A tryptophan just ahead of the active-site cysteines is the landmark of this site on thioredoxin from Sarcocystidae. From there the surface runs across neighbouring loops to a strand bordered by charged side chains.

Target sequence: MPVHHVTTEAQFKSLIEENEMVLVDFYAVWCGPCRQVAPLVEAMSEKPEYAKVKFVKIDVDELADVAEREEINAMPTFKLFKQGKAVDTVLGANAERVEEMVKKHL

Starting design, an 88-residue minibinder: NKIKEIAELVKNGNYEEAFEKLLELIEDEKLKKILKNLRKYFKKLMEGKIKYSAGTSAKIYSPEFQRKQLEEDLLSFIKYVEEKRAQQ

Here is the predicted structure of the unmutated complex.
């Protein structure tokens, strides 16, 4: 499934509550490493083995209150939510670690 | 030029001076807001208040690793500002 760009807090809350697993890419448009890793995350989101994982991205400058509540301090930050709760985090633009994180929690 | 000077301040760890010079340089209100948020992240780091929300299997990130990530963010922002000014 394509990475869903979330633009409202209500959308974010619904996605986390309605999906068994959600991977969230917290990014900023000014962040070079964020731009470099994004196509790798998009490719990951299309693999059949991750069909039950909802892939989401949040612009931290667009949803600043969400980013603050989730304690996002550097970009990119990837957080994995399982059954509505944050269960793991990868800091930095490392698609291999992101994929390892997702696999670990399947 | 001023952009290159600011980037060198960041690379040398002179973050507050870099923030002050960037605030003087930037006239765009959206860019100023982004810069002020970045400054908050650095303030948390310098005060030892950066927290990493980690589940039971989260990787522990050292304060030094987190400082390097924030430094890279600031350098990326400076490059972004440079590109915007060159387009005008």

All structures and effects on binding described here are computed predictions, not laboratory measurements.

At the start, binder I34, L38, D73, F77 and Y80, from helices 3 and 4, gather around target W30. The long binder loop between these helices lies along the target strand bearing D88 and L91. Each variant is made from the working design, the best so far, and its substitutions carry forward only if it improves on that design.

A first look at A58N with D73V suggests weaker predicted binding. In helix 4, binder D73 hydrogen-bonds to the backbone of target M75. Valine still packs against target W30 but cannot make that bond, a plausible cost even though binder S76 gains one to the backbone of target G32. The loop asparagine at 58 finds no lasting partner, and the two effects cannot be separated.

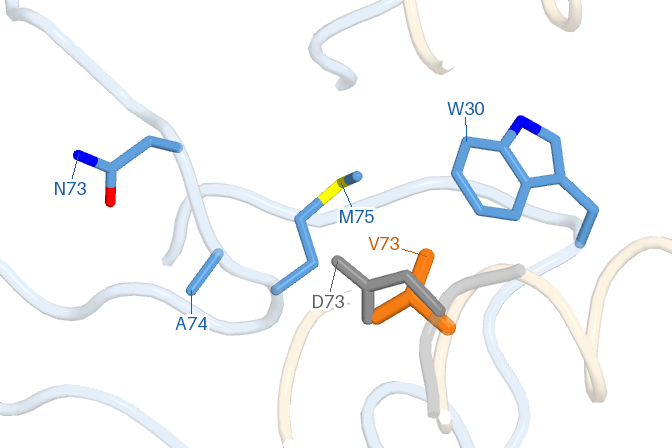
D73V beside target W30, N73, A74 and M75, with the old side chain gray, the new one orange and target residues blue. Here and below, any dashes link polar atoms that lie close in one sampled model; the description keeps to bonds found in a majority of the models.

With S57Q and K59Y present, the binder's hold is expected to loosen. In the loop, S57 hydrogen-bonds to target D88 and K59 lies against target R97. The longer glutamine only grazes this area and the tyrosine makes no steady contact, so both interactions go without a real replacement.

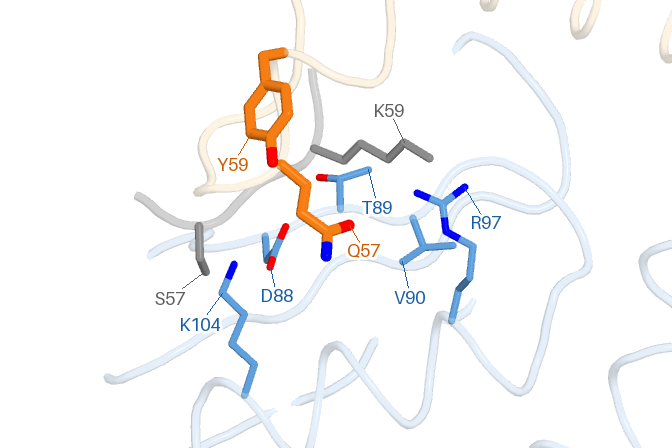
S57Q and K59Y with target D88, T89, V90 and R97.

Consider T56E, which is predicted to help binding greatly. The loop threonine has no regular partner, whereas glutamate forms a salt bridge with target K104, and binder A54 settles against target V87. The added reach and negative charge probably anchor the loop to the target's last helix. T56E enters the working design.

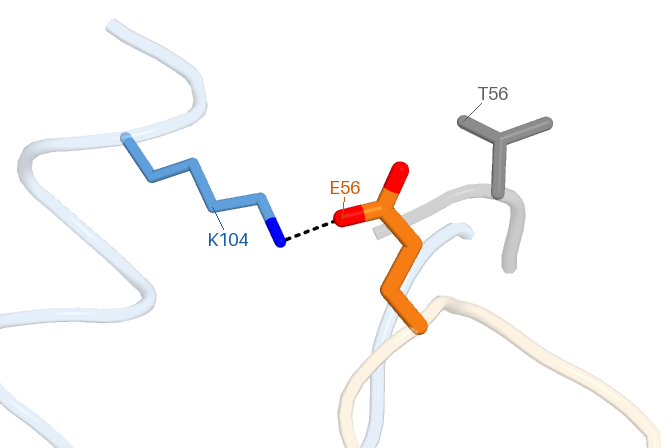
T56E with target K104.

Predicted binding after L38M and Y61W is much weaker. Binder L38 in helix 3 rests on target W30, while loop residue Y61 covers target V90 and L91 and hydrogen-bonds to the L91 backbone. The variant cannot be placed reliably on the target, so contacts do not show whether the flexible methionine or the larger ring is responsible.

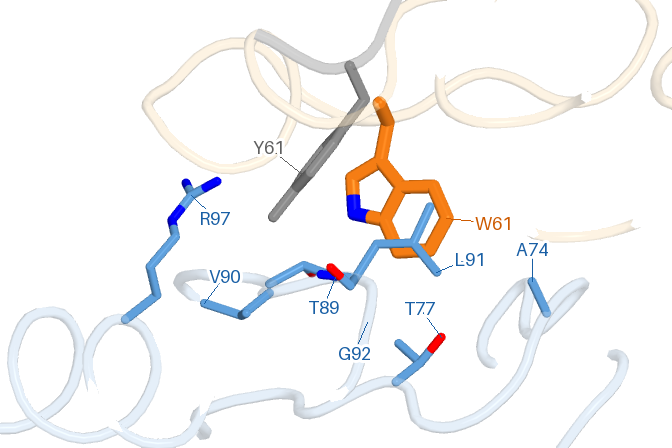
Y61W overlaid on the working design's pose, near target V90, L91 and G92.

The modelled interface with S76F is likely far worse than that of the working design. The small serine in helix 4 sits lightly against target W30 through P33. Phenylalanine only brushes W30, and contacts with target E71, L91 and P33 disappear elsewhere. There may be too little room for a ring beside the active site.

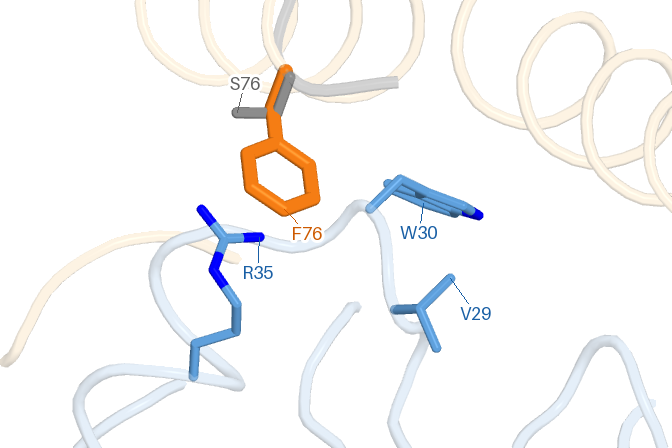
S76F with target V29, W30 and R35.

In brief, F65Q appears to hurt predicted binding badly. Binder F65 in helix 4 packs against target L91, a natural pairing of nonpolar side chains. A polar glutamine would presumably cover the leucine less well, though the variant yields no trustworthy arrangement in which to check this.

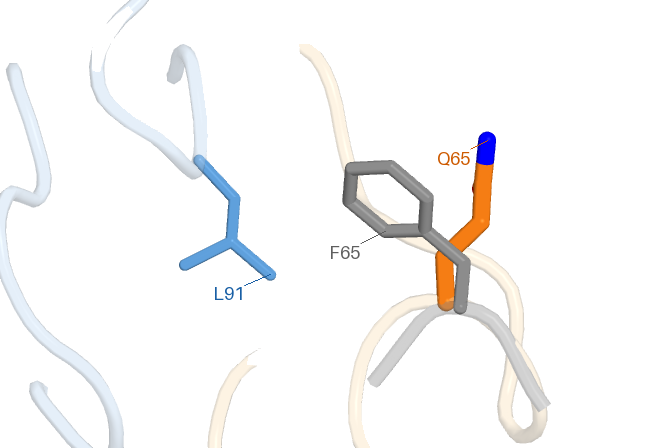
F65Q overlaid on the working design's pose, beside target L91.

When Y52F and A58W are present, the modelled hold loosens. Binder Y52 lies on target T89 and L91, but phenylalanine, lacking the hydroxyl, keeps neither contact. The tryptophan at 58 takes over that same pair. Exchanging one loop aromatic for another on this patch apparently does not pay, although the contacts leave the reason unclear.

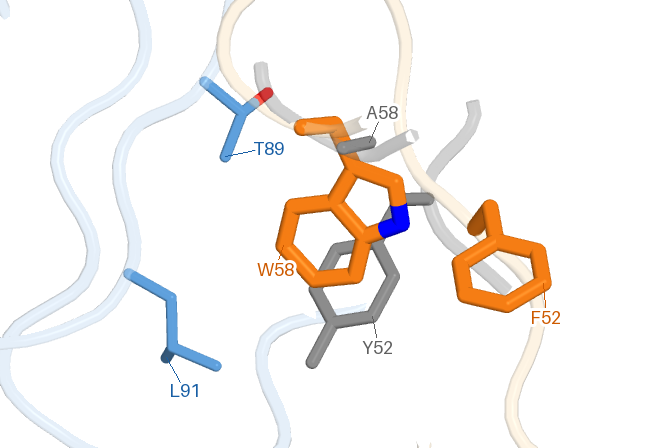
Y52F and A58W with target T89 and L91.

Take Y52M with E56F, a pair predicted to hurt binding. Methionine gives up the tyrosine's packing on target T89 and L91. Phenylalanine spreads over target D88, V90, E100, M101 and K104, and its backbone gains hydrogen bonds, but the K104 salt bridge goes, as do contacts from binder S53 and A54. Broader packing seems not to repay these losses.

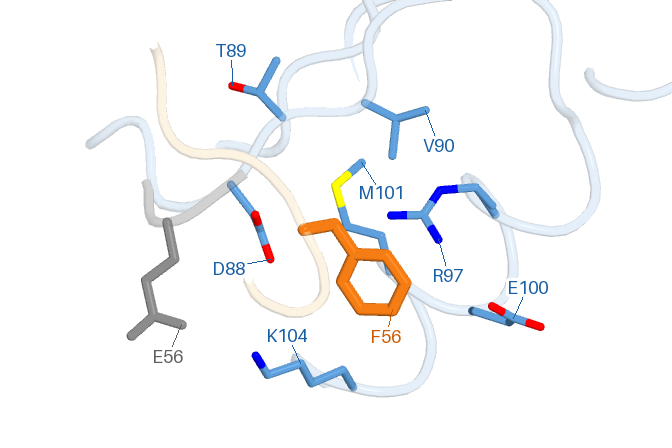
E56F among target D88, V90, E100, M101 and K104.

After A54V and E56T, computed binding is much weaker. Binder A54 fits against target A86, V87 and D88, while the bulkier valine leaves that strand and merely skims target M75. Threonine at 56 meets target N94 in place of the bridge to K104. The loop appears to lose its seat, and either substitution could contribute.

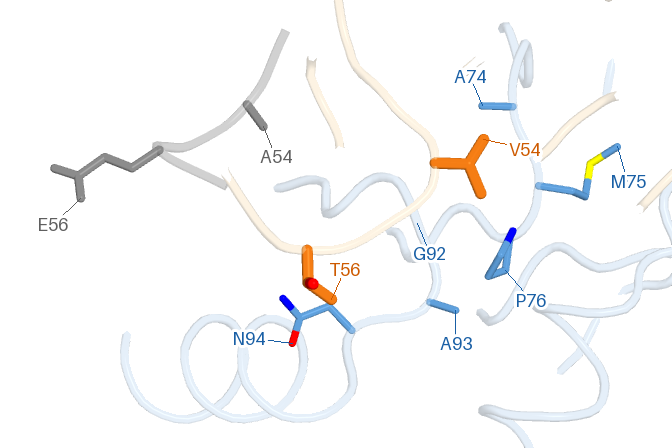
A54V and E56T with target M75, G92 and N94.

With E56W and F65Y, the predicted interface is likely far poorer than the working design's. Tryptophan removes the charge that pairs with target K104, and tyrosine adds a hydroxyl to the ring that meets target L91. Both are plausible liabilities, but no dependable bound structure emerges to distinguish them.

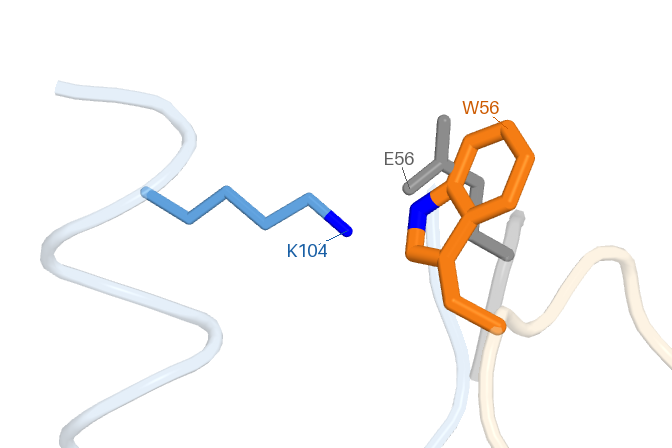
E56W overlaid on the working design's pose, beside target K104.

At a glance, G55V with Y61Q seems to help predicted binding. Binder G55 makes a backbone hydrogen bond with target V87, whereas valine packs against target T89. Glutamine at 61 abandons the tyrosine's contacts with target V90 and L91. Meanwhile the backbones of binder A54 and E56 gain hydrogen bonds to target T89 and D88 respectively, and binder S57 loses its bond to D88. A better fit along the strand may outweigh the losses. Both substitutions join the working design.

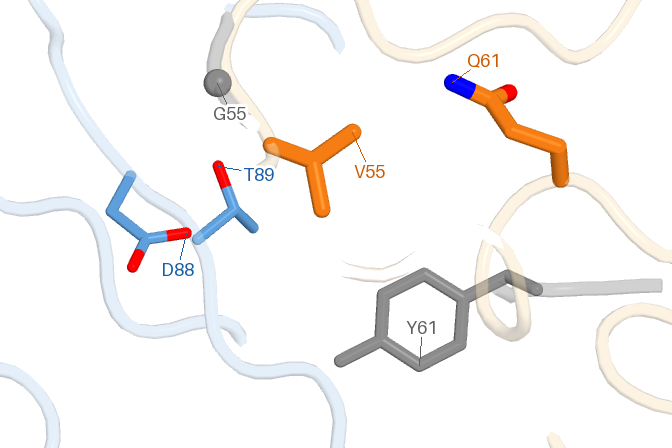
G55V and Y61Q with target D88 and T89.

Given I34K and V55Y, the binder's hold is expected to loosen sharply. Binder I34 in helix 3 touches target W30 and D61, and V55 touches target T89. Lysine could in principle pair with D61, but it also puts charge into the nonpolar cover around W30. The variant's placement is too uncertain to apportion the loss.

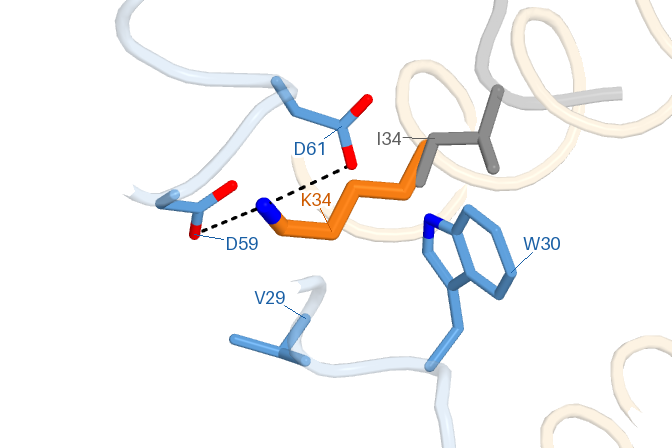
I34K with target V29, W30, D59 and D61.

Next is Y52R with E56N, predicted to hurt binding severely. Binder Y52 now rests against target E71, while E56 bridges to target K104 and hydrogen-bonds to H105, despite lying near the like-charged target D88. Neutral asparagine would ease that repulsion but forfeit the bridge. No convincing complex forms in the model, so any pairing of arginine with E71 remains conjecture.

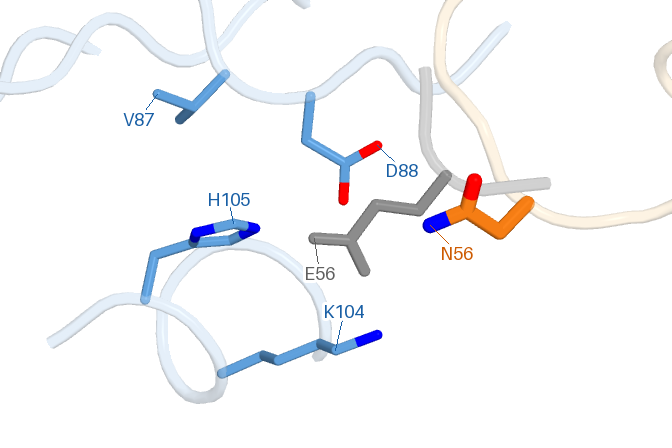
E56N overlaid on the working design's pose, near target D88, K104 and H105.

Modelled binding after V55Y and L70H is much weaker. Tyrosine extends the valine's contact with target T89 across A86, V87 and D88. In helix 4, histidine turns a faint leucine contact into packing and a hydrogen bond with the backbone of target N73. Binder S57 also gains bonds, but S53 releases target E71 and A54 leaves target A86. Those losses may matter more, though the contacts do not fully explain the drop.

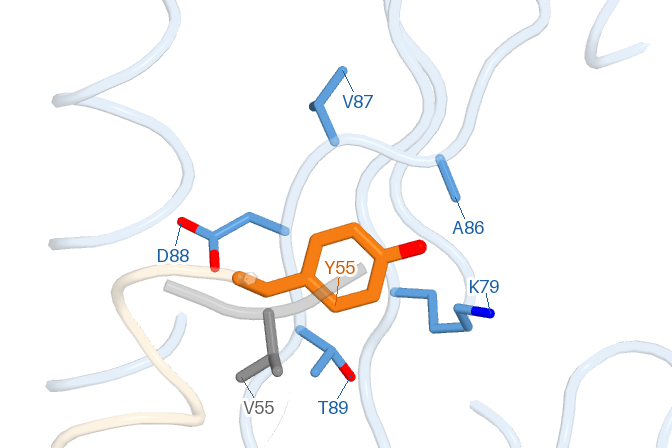
V55Y with target A86, V87, D88 and T89.

The computed interface for V55G is likely far worse than the working design's. Removing the side chain ends the packing on target T89, the binder shifts, and S53 and A54 lose target E71 and A86. This single reversal shows that valine matters once Q61 is in place, perhaps because it stiffens the loop as well as touching the strand.

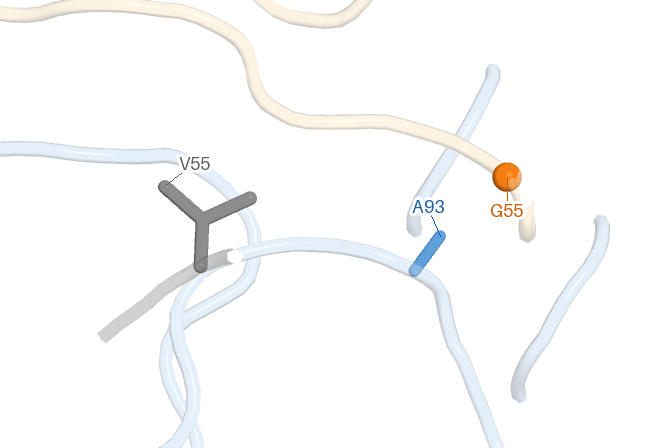
V55G with target A93.

In short, N37R with D73N seems to improve predicted binding. In helix 3, asparagine hardly reaches target D61, while the longer, positive arginine forms a salt bridge with it. At binder position 73, asparagine keeps the contact with target W30 and the bond to the M75 backbone, and packs on M75 in place of A74. A neutral amide may suit this nonpolar neighbourhood better than a carboxylate. Both substitutions are carried forward.

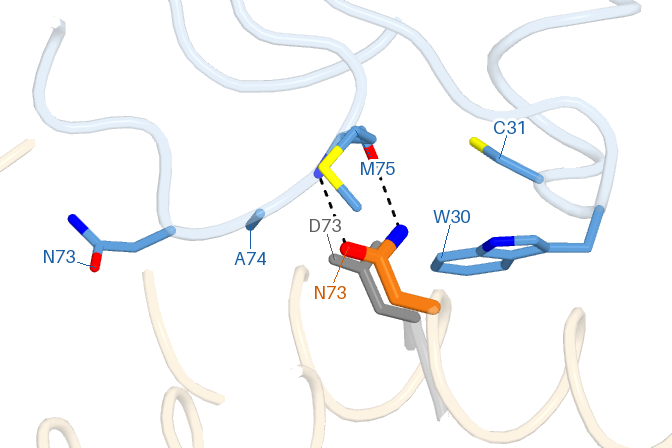
Binder D73N with target W30, A74 and M75.

With R37W in place, the predicted hold loosens. Tryptophan finds packing on target M75 but surrenders the salt bridge to target D61. As this is the only substitution, it suggests that charge pairing is worth more at this position than a large nonpolar surface.

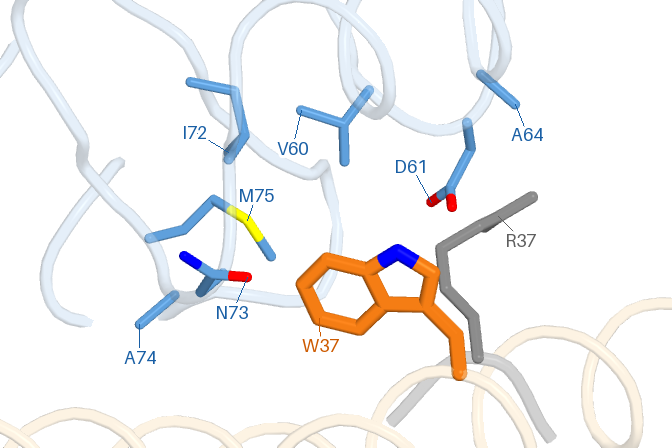
R37W with target V60, D61 and M75.

Turn to R37N with N73Q, which is expected to hurt binding greatly. The return to asparagine breaks the bridge to target D61. Glutamine preserves the bond to the target M75 backbone, but its extra length may nudge the binder: S53 and A54 lose contacts with target E71, A86 and V87. A new salt bridge from binder E83 to target R35 does not compensate.

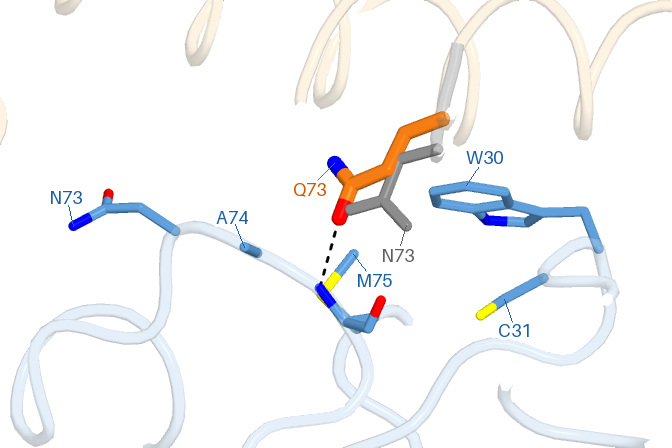
Binder N73Q with target W30, A74 and M75.

For Y52F with N73I, the modelled interface is likely far worse than the working design's. Binder position 52 is marginal with either ring. Isoleucine packs against target W30, P33 and M75 but cannot hydrogen-bond to the M75 backbone. The binder shifts, and its K44 and I50 lose target N73. The parallel with D73V points to the missing bond, although neither variant tests it alone.

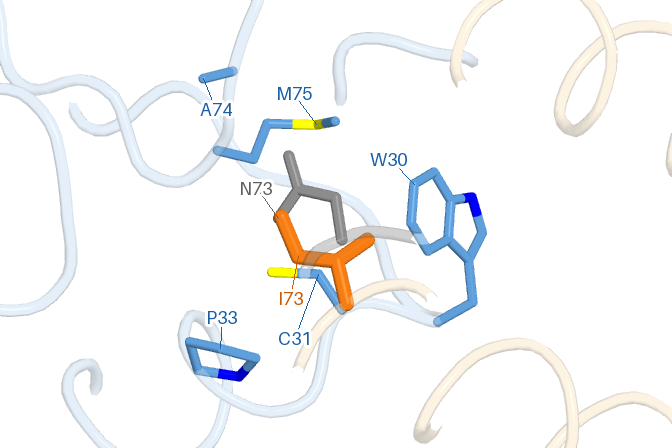
Binder N73I with target W30, P33 and M75.

The best design overall carries N37R, G55V, T56E, Y61Q and D73N. It is predicted to bind far better than the starting design, and its interface is modelled with confidence.

Final sequence: NKIKEIAELVKNGNYEEAFEKLLELIEDEKLKKILKRLRKYFKKLMEGKIKYSAVESAKIQSPEFQRKQLEENLLSFIKYVEEKRAQQ

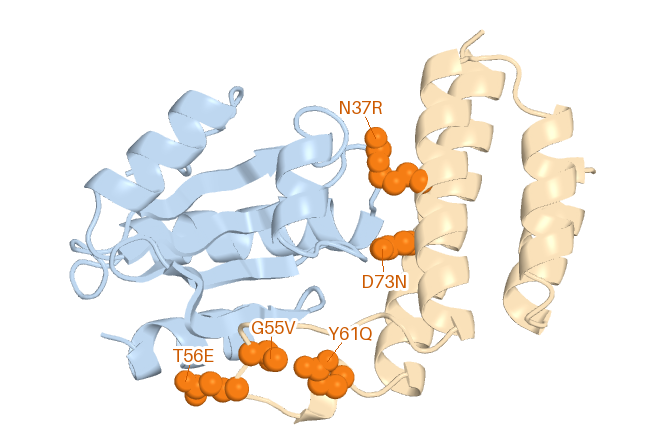
The final complex, with the target pale blue, the binder pale orange and side chains that differ from the start as orange spheres.

The predictions favor a nonpolar cover for target W30, supplied by binder I34, L38, F77 and Y80, and hydrophobic packing on target L91, supplied by I60 and F65. Beside the tryptophan, they favor a small residue at binder position 76 and a short polar one at 73 that can bond to the target M75 backbone. Binder Y41, K44 and I50 hold target N73. Complementary charges surround this centre, with binder R37, K40 and E56 facing target D61, E68 and K104.

In the binder loop, the preferred arrangement has S53 bonded to target E71, a small A54 against the strand and a compact V55 on target T89. The changes to avoid are trading a salt bridge for aromatic bulk, placing a ring at 76, making 65 polar and stripping 55 back to glycine alongside Q61. Variants with a purely nonpolar side chain at 73 also fare poorly, as do those that add local contacts while pulling S53 and A54 off the target.